# Nanobody variants against FAD assembly factor SdhE

The target was FAD assembly factor SdhE from Alphaproteobacteria.

Target sequence: MTNKEILKKQIIYRSTHRGTKEMDLLLGNFVKKNIGKFTDSELKDLENLLEIDDEILLKWFFGKNNKNLVPLSKISKMFKEFKS

Starting nanobody, numbered sequentially along the chain: EVQLLESGGGEVQPGGSLRLSCAASGFAISSRPTSWYRQAPGKQREWVSTILRSGATLYAESVKGRFTISRDNAKNTLYLQMSSLRAEDTAVYYCATVMISRGGGYGNRPKYWGQGTLVTVKP

A model of the two together, with the target as the first chain:
Amino acid sequence: MTNKEILKKQIIYRSTHRGTKEMDLLLGNFVKKNIGKFTDSELKDLENLLEIDDEILLKWFFGKNNKNLVPLSKISKMFKEFKS
Amino acid sequence: EVQLLESGGGEVQPGGSLRLSCAASGFAISSRPTSWYRQAPGKQREWVSTILRSGATLYAESVKGRFTISRDNAKNTLYLQMSSLRAEDTAVYYCATVMISRGGGYGNRPKYWGQGTLVTVKP
């Protein structure tokens, strides 16, 4: 198993085991749908996103005036636009 | 055991600056996201800033442009450089970090807190 394959499995696990049902589903579904096509750089951006507290992520994801709360990346833009 | 100890609080005039420090022990400061929170009298504790394992930084809108979070991995210390201080910044400031489970799981809420350091911005 390659280092990239190990990293992807860890990311999938972490996106589905956050402790908030809403964010487990939202992030988990986003990651599962898209992770197969991510580059190493995009996987790194995704790891950074997953480290952010769910309260902060939810405020950012649904908030009108919180556009700059989370660092802008291709991954954060994709997630913000993600519809179940 | 994870321990966090804040210092650097004090009294300052409006527009002034302070640098807060948070000495960490029991973990490497770079191995977990680490945050500053604050609590003004009679108010709920609010998030101020976070530095991620990668070094990327996040700020609450109320402090963006005025506060800078940083860390020194060799000294195992987290910093908050505060400038352009205002009366509403008066609070007890806490540093905080998450518990990490085996396998690299994330805490999505802080579990470890320092005792806090008081910052008073005089009227």

All structures and binding outcomes here were predicted by computer from a model of the interface, and none was measured.

## Variant 1

Pro33Arg + Leu58Trp + Gly105Gln brought a large predicted loss, so the starting nanobody remained the parent sequence. Binder Leu58, in CDR2, had rested against target Ile52 and Pro71. Tryptophan may have been too bulky there, but the variant could not be placed reliably, and no single change could be blamed.

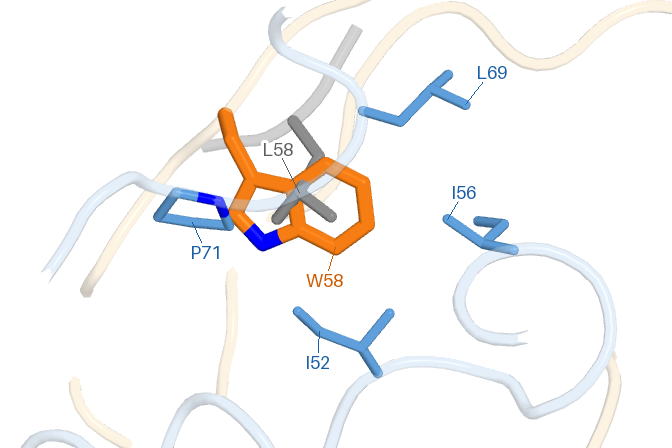
Leu58Trp, with the old side chain gray, the new one orange, and target Ile52, Ile56, Leu69 and Pro71 blue. Each close-up shows one of several predicted models, with close polar atoms joined by dashes; a bond that most other predictions lack is treated as absent in the text.

## Variant 2

Leu58His + Gly104Asp + Asn108Gly was predicted to be severely damaging, and no convincing binding mode emerged. Histidine put a polar ring in place of a hydrophobic contact, while glycine replaced a CDR3 asparagine that had met target Arg18 and hydrogen-bonded to target Asp54. Either could have contributed.

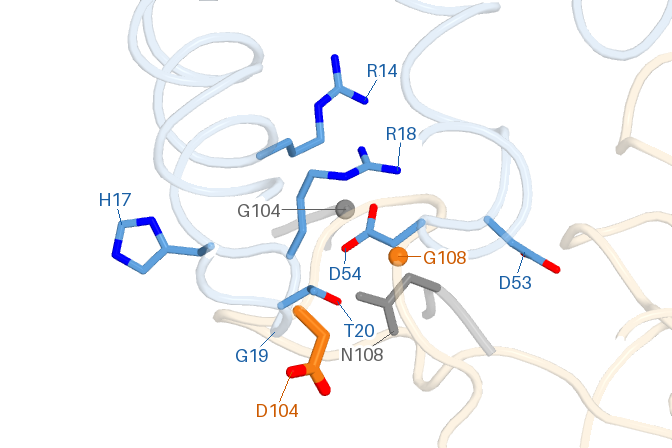
Asn108Gly and Gly104Asp, with target Arg14, Arg18 and Asp54.

## Variant 3

With Leu52Asn + Arg109His, the modelled interface deteriorated sharply, leaving no dependable pose. Binder Leu52 had nestled against target Asn48, Glu51 and Ile52, whereas binder Arg109 had only grazed target Asp53. Losing the leucine's nonpolar packing was the likelier cause.

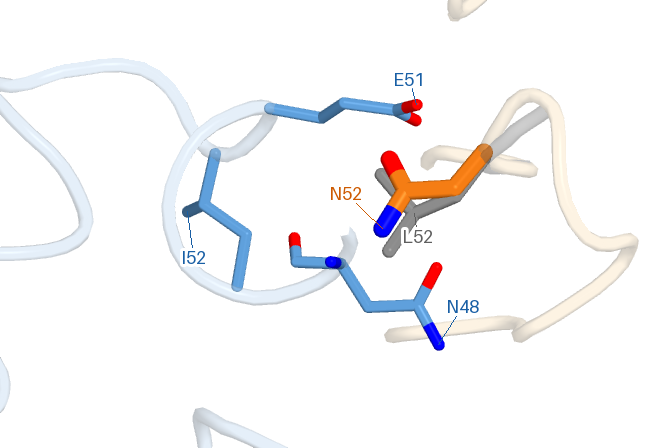
Leu52Asn, overlaid on the parent's pose beside target Asn48, Glu51 and Ile52.

## Variant 4

Ala28Pro + Asn108Ser was predicted to be tolerated, but was not kept. Binder position 28, in CDR1, made no lasting contact either way. Serine at 108 still lay against target Asp54 without the asparagine's hydrogen bond or its contact with target Arg18, suggesting that both were dispensable.

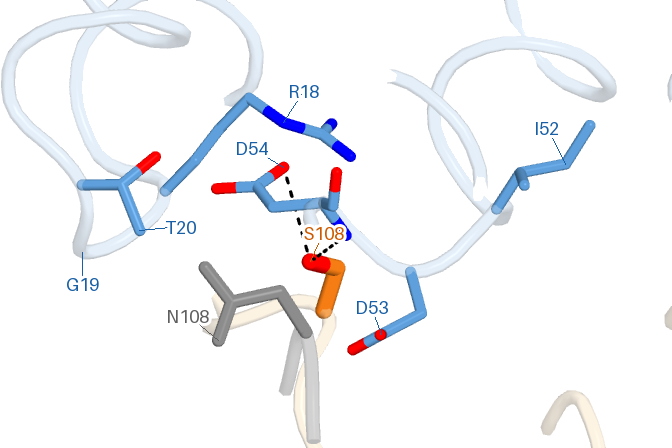
Asn108Ser near target Arg18, Asp53 and Asp54.

## Variant 5

Ala56Ile + Gly107Trp improved the modelled interface and became the parent sequence. In CDR2, isoleucine reached target Asn48, where alanine had made no steady contact, while the CDR3 tryptophan only brushed target Arg18. The extra packing from the longer, branched isoleucine was a plausible explanation, though the changes came together.

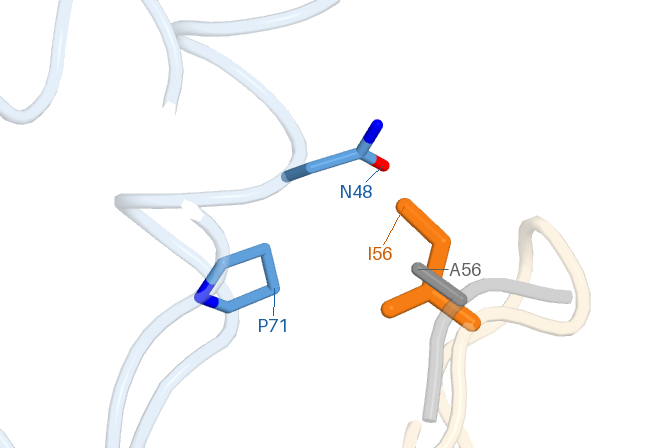
Ala56Ile beside target Asn48 and Pro71.

## Variant 6

Arg53Lys + Gly104Asp + Tyr106Phe gave a poorer predicted binder. Binder Arg53 had held target Glu51 through packing, a salt bridge and a backbone hydrogen bond. Lysine kept only the backbone bond, so positive charge alone seemed insufficient. Binder positions 104 and 106 also lost their contacts with target Arg14, although binder Arg102 gained one with target Tyr13.

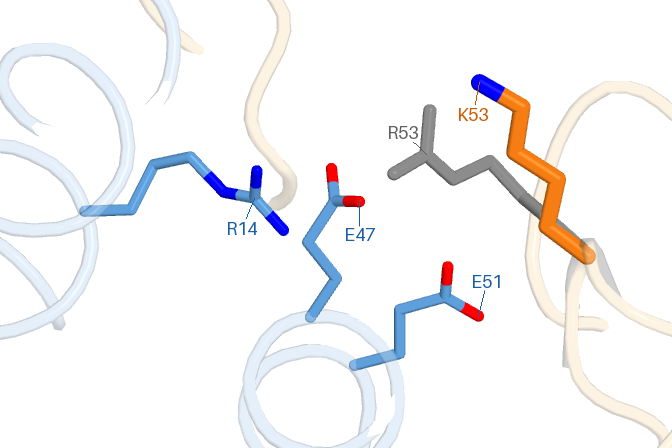
Arg53Lys with target Arg14, Glu47 and Glu51.

## Variant 7

Ile56Val + Gly104His + Tyr106Arg left predicted binding about level and was not retained. The shorter valine only skimmed target Asn48, and arginine gave up the tyrosine's packing on target Arg14 and Glu51. New contacts may have compensated: binder His104 met target Tyr13, and binder Trp107 met target Arg14.

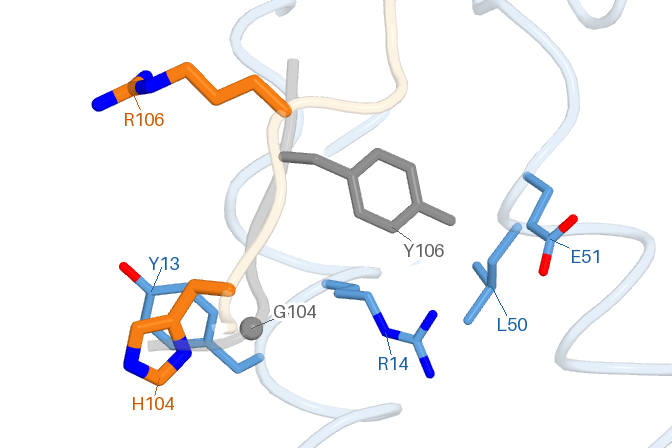
Tyr106Arg and Gly104His near target Tyr13, Arg14 and Glu51.

## Variant 8

Arg53Lys + Leu58Gly + Arg109Leu was expected to be a far weaker binder, with no reliable placement. It altered two CDR2 contacts at once, replacing the arginine paired with target Glu51 and removing the side chain that covered target Ile52 and Pro71. Their separate costs remained unknown.

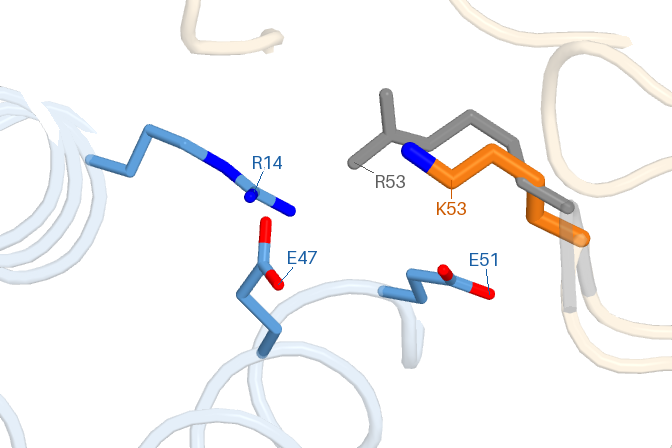
Arg53Lys beside target Arg14, Glu47 and Glu51.

## Variant 9

A large predicted loss followed Leu52His + Tyr106Phe, and the complex could not be modelled confidently. Phenylalanine removed only a hydroxyl, whereas histidine put a polar ring where leucine had fitted against target Asn48, Glu51 and Ile52. This echoed variant 3, although Tyr106Phe had also been part of an earlier loss.

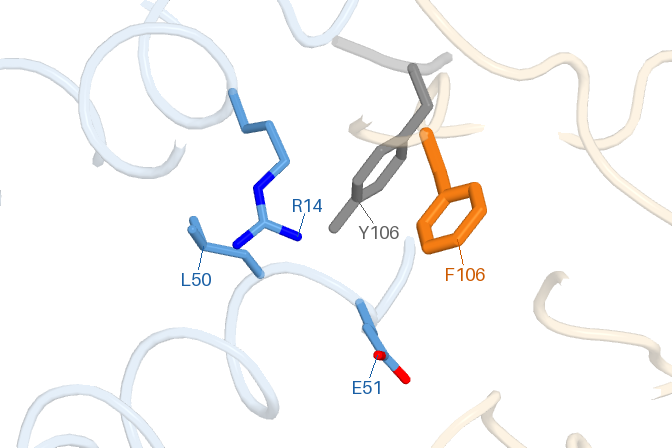
Tyr106Phe with target Arg14, Leu50 and Glu51.

## Variant 10

Arg53His + Gly105Ala was predicted to be highly damaging and yielded no trustworthy pose. Histidine, shorter than arginine and mostly neutral, was unlikely to preserve the salt bridge to target Glu51. Binder Gly105 had only light contact with target Tyr13 and Arg14, but alanine could have restricted the loop.

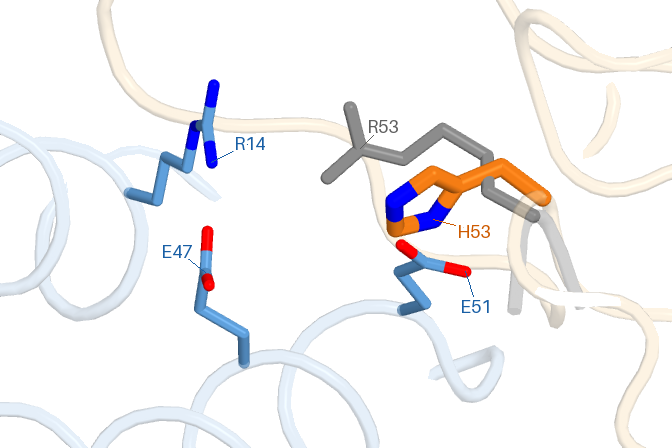
Arg53His, overlaid on the parent's pose near target Arg14, Glu47 and Glu51.

## Variant 11

Trp107Gly + Asn108Ser made little predicted difference, and the parent sequence stood. Binder position 107 grazed target Arg18 with or without its ring, and serine formed backbone-to-backbone hydrogen bonds with target Arg18 and Asp54. Together with variant 4, this pointed to Ala56Ile as the main source of the gain in variant 5.

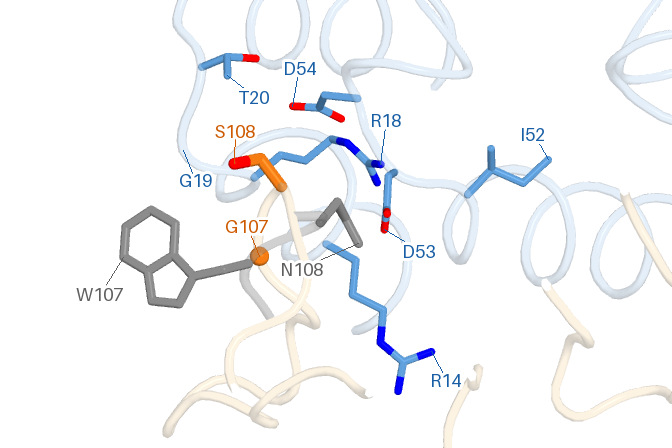
Asn108Ser and Trp107Gly with target Arg14, Arg18 and Asp54.

## Variant 12

The modelled interface deteriorated greatly with Arg53Gln + Pro110Leu. Neutral glutamine kept the backbone bond to target Glu51 without the salt bridge, and leucine lost proline's faint contact with target Asp53. The nanobody shifted, bringing its Trp107 onto target Tyr13 but losing contacts with target Asn48, Asn68 and Arg14. Binder Arg109 also approached target Arg18, a potentially repulsive pairing.

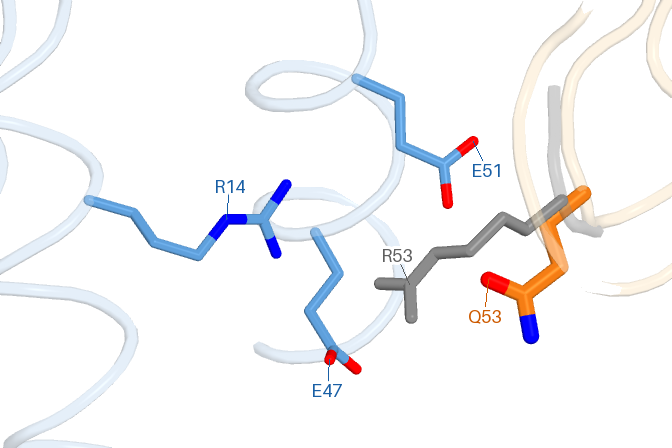
Arg53Gln with target Arg14, Glu47 and Glu51.

## Variant 13

Pro33Asn + Tyr59Ile + Gly103Trp produced a much poorer predicted binder. The CDR1 asparagine hydrogen-bonded to target Asp53 and the backbone of target Glu51, and the tryptophan's backbone bonded to target Gln10. However, binder Leu52, Ser54 and Ile56 all lost their hold on target Asn48, which may have outweighed the new bonds.

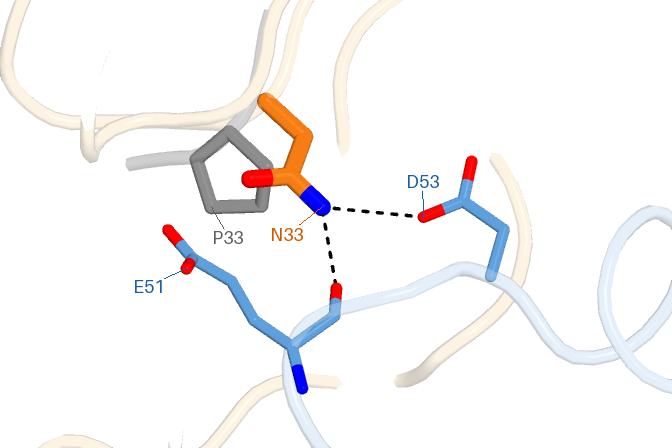
Pro33Asn beside target Glu51 and Asp53.

## Variant 14

Arg53Gly + Trp107Tyr was expected to bind far more weakly. Glycine retained only the backbone bond to target Glu51, and tyrosine found no stable partner. Binder Leu52 also left target Asn48, and binder Gly104 lost its bond to target Arg14. Once again a loss accompanied replacement of binder Arg53, suggesting that its side chain helped anchor CDR2.

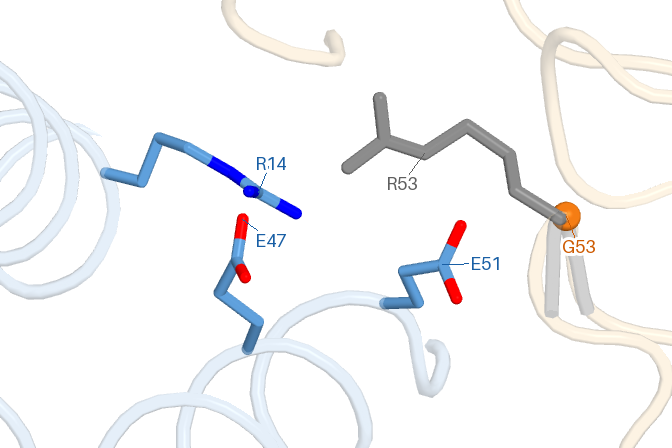
Arg53Gly near target Arg14, Glu47 and Glu51.

## Variant 15

Pro33Arg + Trp107His was predicted to be tolerated, without displacing the parent sequence. Where proline had merely brushed target Glu51, arginine packed against it, bonded to its backbone and formed a salt bridge with target Asp53. Histidine made little contact, and binder Asn108 stopped packing on target Arg18. The contacts did not clearly explain the lack of a gain.

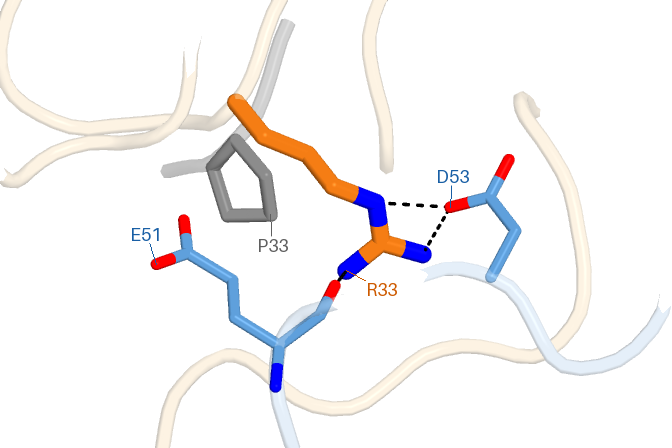
Pro33Arg with target Glu51 and Asp53.

## Variant 16

Leu58Phe + Tyr106Glu delivered a predicted gain, and both changes were carried forward. Phenylalanine kept leucine's contacts with target Ile52 and Pro71 and added target Ile56, while the binder's own Ile56 reached target Pro71. Glutamate made no steady contact, but binder Trp107 took up packing on target Glu51. The phenyl ring probably filled the hydrophobic patch better, though its effect was not isolated.

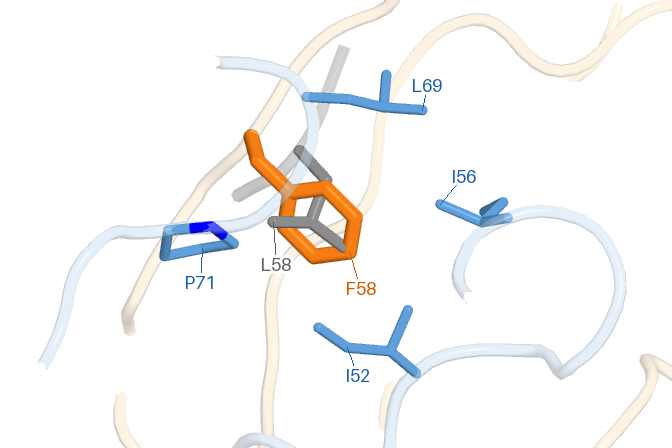
Leu58Phe with target Ile52, Ile56, Leu69 and Pro71.

## Variant 17

Ser101Leu + Glu106Tyr + Pro110His was predicted to be advantageous and was adopted. The restored tyrosine lay against target Arg14, Leu50 and Glu51, and binder Trp107 moved onto target His17, Arg18 and Gly19. Leucine only skimmed target Tyr13 and His17, and histidine had no lasting contact. Broader aromatic packing may have outweighed the loss of hydrogen bonds to the target backbone at Arg18 and Asn68.

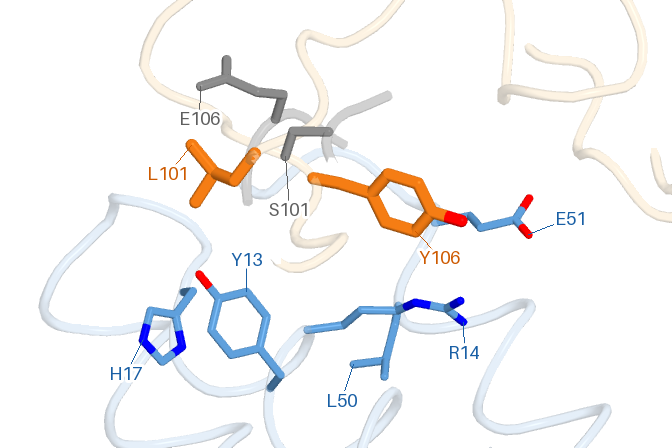
Glu106Tyr and Ser101Leu with target Tyr13, Arg14, His17, Leu50 and Glu51.

## What the predictions favored

Variant 17 was the best design and a far better predicted binder than the start, from which it differed by Ala56Ile + Leu58Phe + Ser101Leu + Gly107Trp + Pro110His.

Final sequence: EVQLLESGGGEVQPGGSLRLSCAASGFAISSRPTSWYRQAPGKQREWVSTILRSGITFYAESVKGRFTISRDNAKNTLYLQMSSLRAEDTAVYYCATVMILRGGGYWNRHKYWGQGTLVTVKP

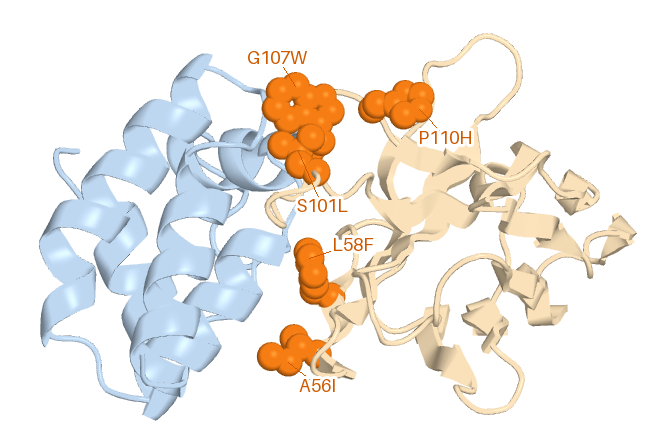
The final complex, with the target pale blue, the binder pale orange and side chains that differ from the start as orange spheres.

CDR2 appeared to carry the interface, although every variant combined changes. The predictions favored nonpolar leucine at binder position 52 and arginine at 53, which in the final model formed salt bridges with target Glu47 and Glu51 despite lying near target Arg14. Binder Ser54 and Ile56 held target Asn48 by hydrogen bonding and packing, respectively. Binder Phe58 and framework Trp47 together covered the target's hydrophobic Ile52, Ile56, Leu69 and Pro71.

CDR3 was more permissive. The best model had aromatic side chains at binder positions 106 and 107, but both had been replaced without a net predicted loss, and position 108 accepted asparagine or serine.

The predictions argued against replacing binder Arg53, putting polar residues at 52, or using glycine, histidine or tryptophan at 58. Extra polar contacts from binder position 33 came with no net gain, and variants that loosened Leu52 from target Asn48 fared much worse.